Biochemist: The target is a DUF1844 domain-containing protein from Actinomycetota, possibly just one domain of it: MSDPDPMTDGPTEEEMRAYLESLRSAQPVEIIVQSFGILATASEVKLGREDARVLIDGMAALLDATEDRMPSEITERMRQTVSQLQLAQVQAERDEAAAGADTDTMREQPPPSQPQQQEQQSDAASRLWIPGRD

The starting minibinder is: DEEEEEEGEKISMAQLRNAVAQNELLLLLIKYLAKDHPGFDDEIDELEKILKGMEDAVDTVPPSDKDKFFKKMSAVRIALRKLLKKLKKAR

A model of the two together, with the target as the first chain:
């Protein structure tokens, strides 16, 4: 029944029923990993834009809320993915700044709009990932 | 034309890396779900071998090969999803 005369029509009723059943039977980790993948791909195609940051923050929040209920091998890889996207976002923002204007050459290191009291030598990589400069 | 840019603007290295990362995560999910199902080990091992080769190559893909690499990642993703479906049916 579920099959061979497909092709010319695809009324959604059978497809919708199968889809809902697949969600019902899926384990939470499967659904969470798949949702995470959608967020990761959307973040990637938006890199450099501010809305990419919204999605990356959402991925981190989803992971924080669920990691205690998922296998650690999977959550560790998910955390690596968040970190890779965070780094790629910073890089994309820097590339756009470099392309968009002559940079503020006079203050080449301190970011002017942040609390720029870099303690010691603040241009360490860990520091350039401070997105809360709002 | 210059704006036609054949510089492979269509597929970036970030897209390739994300595609690899997502397939690796899906493989980890499959391995987790399959750990009580040894009948799938050969298929998992084959896909893992392919993904490891793609992970090793992703950072050195020439611009002219990015489309081909991305298509192969898409085919691997389809294979991973089919394997996941088989696994869920076998329980």
């Amino acid at each position: 029944m579920s099959d061979p005369d497909p092709m010319t029509d695809g009324p959604t009723e059978e497809e919708m029923r199968a889809y809902l059943e697949s969600l019902r039977s899926a384990q939470p980790v499967e659904i969470i990993v798949q949702s995470f993948g959608i967020l990761a791909t959307a973040s990637e195609v938006k890199l450099g834009r501010e809305d990419a940051r919204v999605l990356i923050d959402g991925m981190a929040a989803l992971l924080d809320a669920t990691e205690d209920r998922m296998p650690s091998e999977i959550t560790e890889r998910m955390r690596q993915t968040v970190s890779q996207l965070q780094l790629a976002q910073v890089q994309a923002e820097r590339d756009e700044a470099a392309a968009g204007a002559d940079t503020d050459t006079m203050r080449e290191q301190p970011p002017p709009s942040q609390p720029q009291q870099q303690e010691q030598q603040s241009d360490a990589a860990s520091r350039l990932w401070i997105p809360g400069r709002d | 034309d210059e704006e036609e840019e054949e510089e492979g603007e269509k597929i970036s290295m970030a897209q390739l890396r994300n595609a690899v990362a997502q397939n690796e995560l899906l493989l980890l999910l499959i391995k987790y779900l399959a750990k009580d199902h040894p009948g799938f080990d050969d298929e998992i091992d084959e896909l893992e071998k392919i993904l490891k080769g793609m992970e090793d190559a992703v950072d050195t893909v020439p611009p002219s090969d990015k489309d081909k690499f991305f298509k192969k990642m898409s085919a691997v993703r389809i294979a991973l999803r089919k394997l996941l479906k088989k696994l869920k049916k076998a329980r």

Structural biologist: Every structure and outcome here is a prediction, with no measured affinity behind it.

Biochemist: Does the binder swap L25D improve binding, or is it a liability?

Structural biologist: It's a predicted liability. L25, on the binder's first helix, nestles against target V33, F36, R77 and M78. Aspartate keeps only a salt bridge to R77, which apparently cannot repay the lost hydrophobic contact. The starting design remains the current lead.

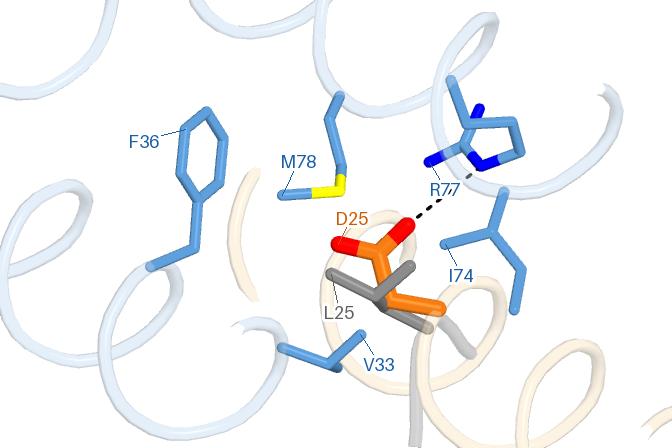
L25D near target V33, F36, R77 and M78, with the old side chain gray, the new one orange and target residues blue. These views use one predicted model apiece and draw its polar contacts as dashes; the text follows the consensus of the predictions, so the two can differ.

Biochemist: How would L29F/L84K change the interaction?

Structural biologist: It likely wouldn't change the predicted strength. The pose moves, and phenylalanine keeps leucine's contacts with target V29 and E30 but loses V33. On the binder's third helix, K84 gains a salt bridge to target E30. Loss and gain may cancel, and neither swap is kept.

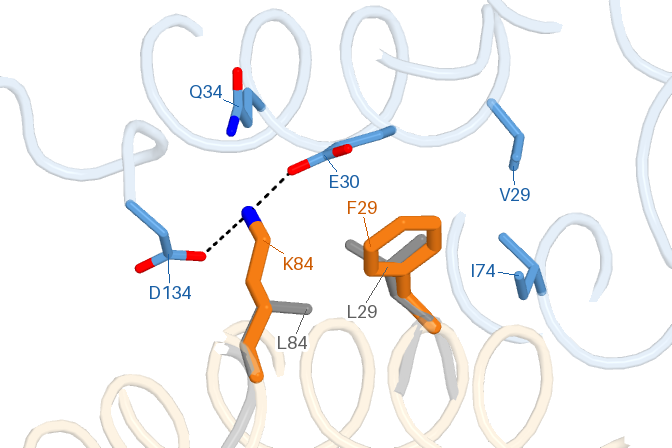
L29F/L84K near target V29, E30 and Q34.

Biochemist: What would you expect from N18S/L25F?

Structural biologist: Expect much weaker binding. Binder N18 normally rests against target E44, and L25 against the hydrophobic patch, but this mutant has no reliable placement. The ring may be too bulky, though the serine could also contribute.

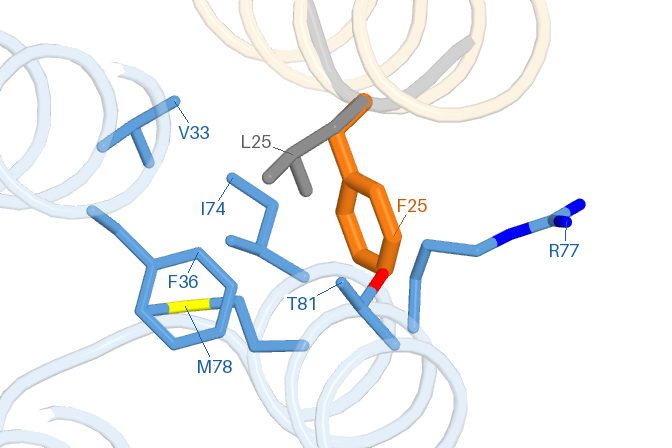
L25F superposed on the earlier pose, near target V33, F36 and M78.

Biochemist: Does Y32I help or hurt?

Structural biologist: It's predicted to hurt. Binder Y32 lies against target V29 and the loop residue P71. Isoleucine keeps P71 but trades V29 for I74, suggesting that a broad ring spans this surface better.

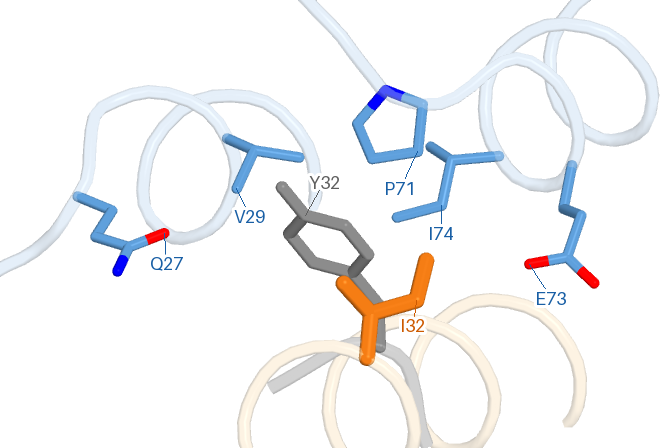
Y32I near target V29, P71 and I74.

Biochemist: How would L25M/Y32F/L33A affect the interaction?

Structural biologist: It would weaken it, by prediction. M25 retains leucine's partners, and F32 retains tyrosine's while adding target Q27. A33 gives up only glancing contact with target Q27 and E30. Those small differences don't explain the decline.

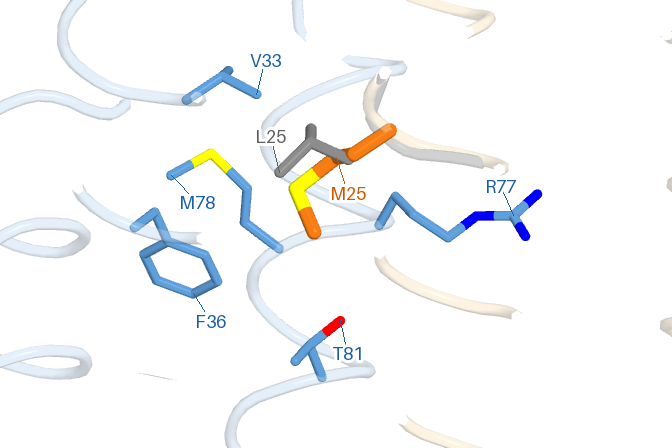
L25M near target V33, F36, R77 and M78.

Biochemist: What should I expect with Q15F/L28A/K88L?

Structural biologist: Expect far weaker binding. F15 stays against target E44 and adds a backbone hydrogen bond. But A28 only grazes target I74 and R77, where leucine sat snugly, and L88 cannot make lysine's salt bridge to target E30. In the altered pose, binder L25 also loses R77. These losses plausibly outweigh new contacts elsewhere with target T81 and I74.

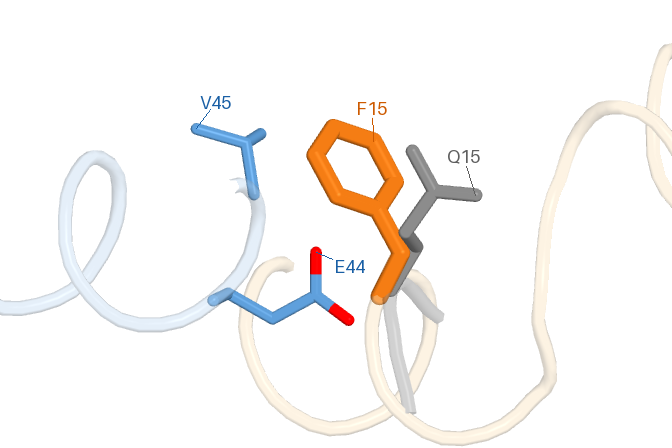
Q15F near target E44 and V45.

Biochemist: Is L25F/L28H an improvement or a liability?

Structural biologist: A severe liability in the prediction, with no credible bound arrangement. Both leucines face the target patch around I74, R77 and M78, which may not accommodate rigid rings. Both mutants containing L25F fare badly, but neither isolates it.

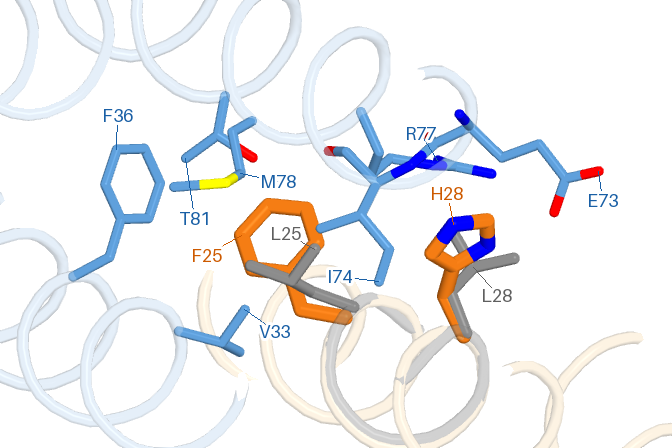
L25F/L28H superposed on the earlier pose, near target F36, I74, R77 and M78.

Biochemist: How would A14K/Q22N change things?

Structural biologist: Predicted binding would weaken. K14 reaches target E44, which alanine only brushed, and N22 turns a marginal contact with target T41 into a hydrogen bond. However, binder Q15 loses E44, so lysine may simply displace a neighbor. The starting design still leads.

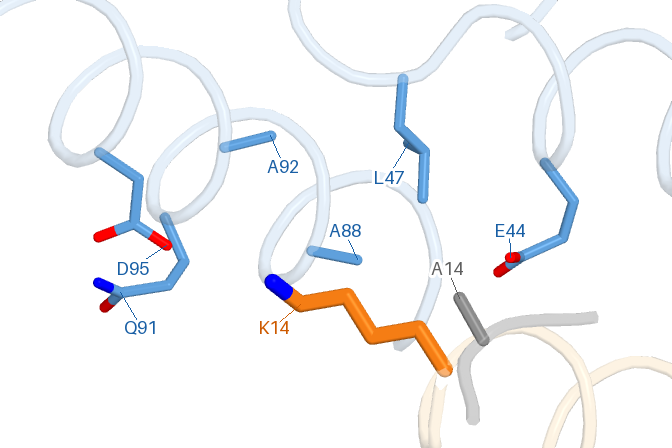
A14K near target E44, L47 and A88.

Biochemist: What would you expect from K10R/I11R/A21G?

Structural biologist: Expect stronger binding, probably. Binder K10 and I11 had no lasting partners. With the pose adjusted, R10 forms a salt bridge to target D95, and R11 hydrogen-bonds to the backbone of target L47. Position 21 stays marginal. Arginine's long reach and multiple donors may extend the interface, though the swaps aren't separated. This becomes the current lead.

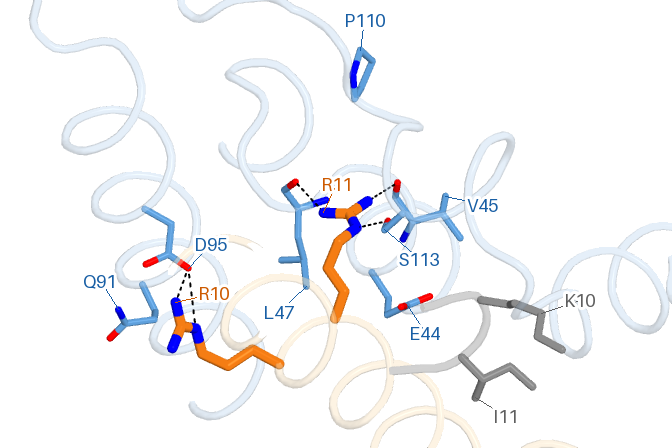
K10R/I11R near target E44, L47, Q91 and D95.

Biochemist: Does L28I/L29A improve on that?

Structural biologist: It's a major predicted liability. I28 keeps leucine's partners, target E73, I74 and R77, but A29 loses target V29 and E30, holding only V33. The binder resettles, making some new contacts while its Q15 leaves target E44. Lost hydrophobic bulk is a plausible cause, although isoleucine's shape may matter too.

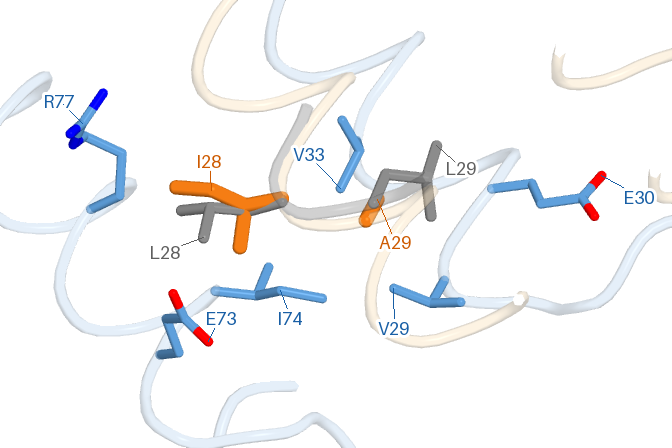
L28I/L29A near target V29, V33, I74 and R77.

Biochemist: How would A14V change the interaction?

Structural biologist: It would strengthen it, in the model. Alanine only skimmed target E44 and L47, whereas valine fits against L47 and A88. The pose adjusts, and binder R11 gains a salt bridge to target E96. This spot seems to suit a compact hydrophobic group better than the lysine tried alongside Q22N. The swap joins the current lead.

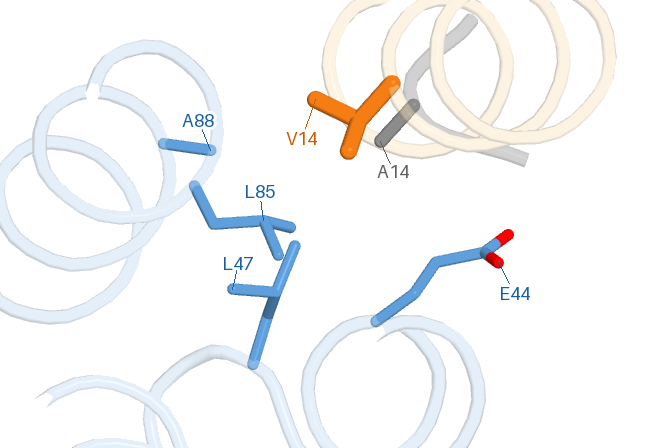
A14V near target E44, L47 and A88.

Biochemist: What would you expect if L25I/I50T were applied?

Structural biologist: Expect tighter binding. I25 holds target V33, F36, R77 and M78, dropping the I74 contact that leucine has in the current lead. As the pose moves, binder Q22 gains a hydrogen bond to target T41. Position 50, on the binder's second helix, has no stable target contact either way. Isoleucine may seat the first helix better, but an indirect effect of threonine is possible. Both carry forward.

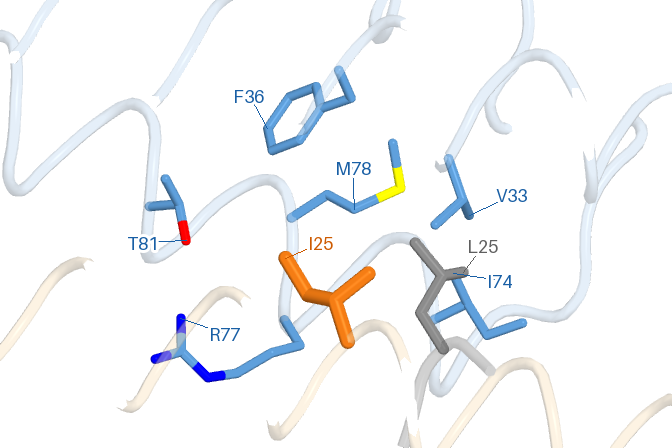
L25I near target V33, F36, R77 and M78.

Biochemist: Does K86A help or hurt?

Structural biologist: Neither; it's predicted to be neutral. Neither side chain at this third-helix position engages the target consistently, so the current lead keeps its lysine.

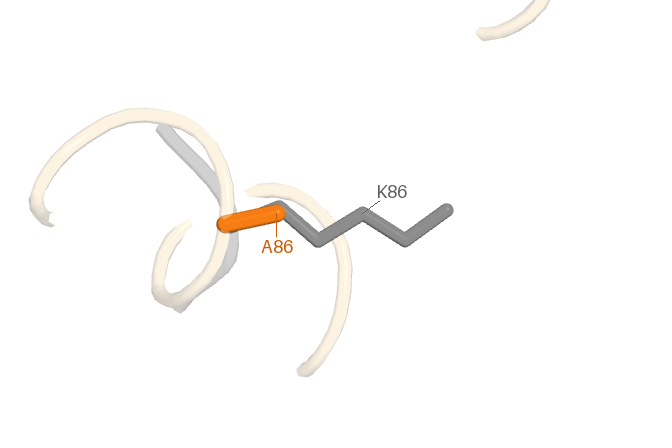
K86A, with no target residue close enough to draw.

Biochemist: How would E6K/E7I/G21A alter the interaction?

Structural biologist: It likely wouldn't alter predicted binding. I7 preserves contact with target D95 while removing glutamate's nearby negative charge. Position 6 remains unengaged, and A21 only brushes target R77 and T81 in a changed pose. The contacts don't show why easing that repulsion brings no net gain. The current lead stands.

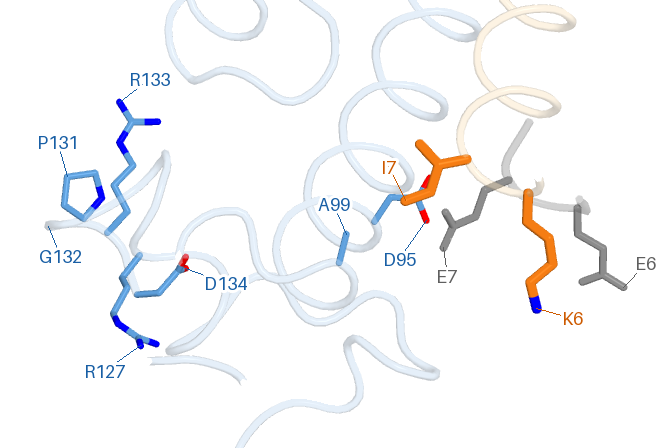
E6K/E7I near target D95, A99 and R133.

Biochemist: What would you expect from E7I/Q15K?

Structural biologist: Expect stronger binding, probably. I7 again removes the like charge beside target D95. K15 lies against target E44 as glutamine did, now offering an opposite charge, though without a salt bridge. The pose moves, and binder N18 exchanges its hydrogen bond to E44 for contact with target A40. Better charge matching is a reasonable inference, but neither swap is tested alone. This is now the current lead.

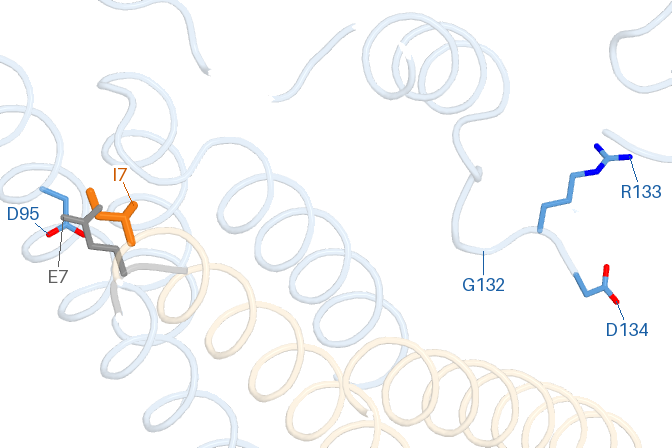
E7I near target D95, R133 and D134.

Biochemist: Is R17Q a gain or a liability?

Structural biologist: Neither, as modelled. Arginine skims target R77, and glutamine skims target Q84 after the binder repositions. Both are peripheral, so the swap isn't kept.

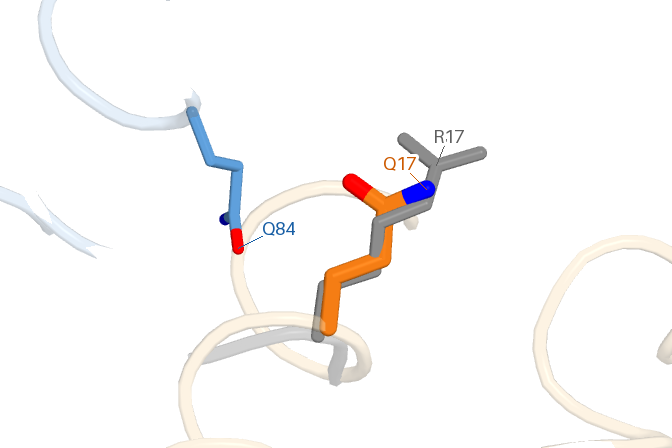
R17Q near target Q84.

Biochemist: Which design is best overall?

Structural biologist: The current lead, carrying E7I/K10R/I11R/A14V/Q15K/A21G/L25I/I50T. It has a confidently modelled interface and is predicted to bind far better than the start.

Its sequence is: DEEEEEIGERRSMVKLRNAVGQNEILLLLIKYLAKDHPGFDDEIDELEKTLKGMEDAVDTVPPSDKDKFFKKMSAVRIALRKLLKKLKKAR

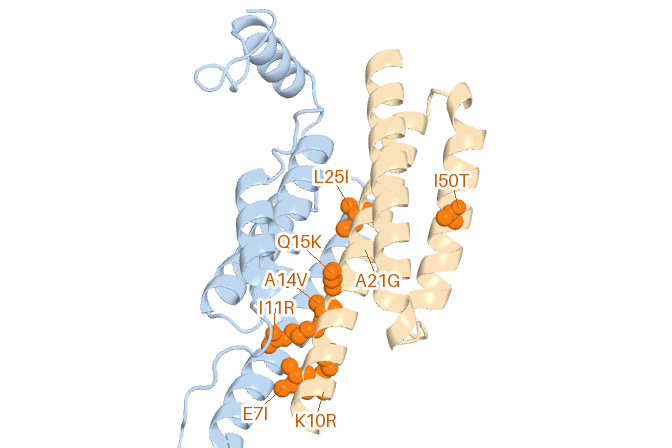
The final complex, with the target pale blue, the binder pale orange and side chains changed from the start as orange spheres.

Biochemist: So what does this target want from a binder?

Structural biologist: The predictions favor a helix with an aliphatic center: isoleucine or leucine at binder position 25 against target V33, F36 and M78, and leucines at 28 and 29 against target I74, V29 and V33. Binder Y32 covers target P71, while compact V14 meets target L47 and A88.

Around these, they favor complementary charges. Binder R10 and R11 pair with target D95 and E96, K15 sits by target E44, and uncharged I7 adjoins D95. Binder E24 pairs with target R77, K88 pairs with target E30, and polar N18 hydrogen-bonds to the backbone of target A40.

They argue against aspartate at binder position 25 and isoleucine at 32. Less certainly, because those swaps come in combinations, avoid rings at 25 or 28, alanine at 28 or 29, lysine at 14, and losing the positive charge at 88.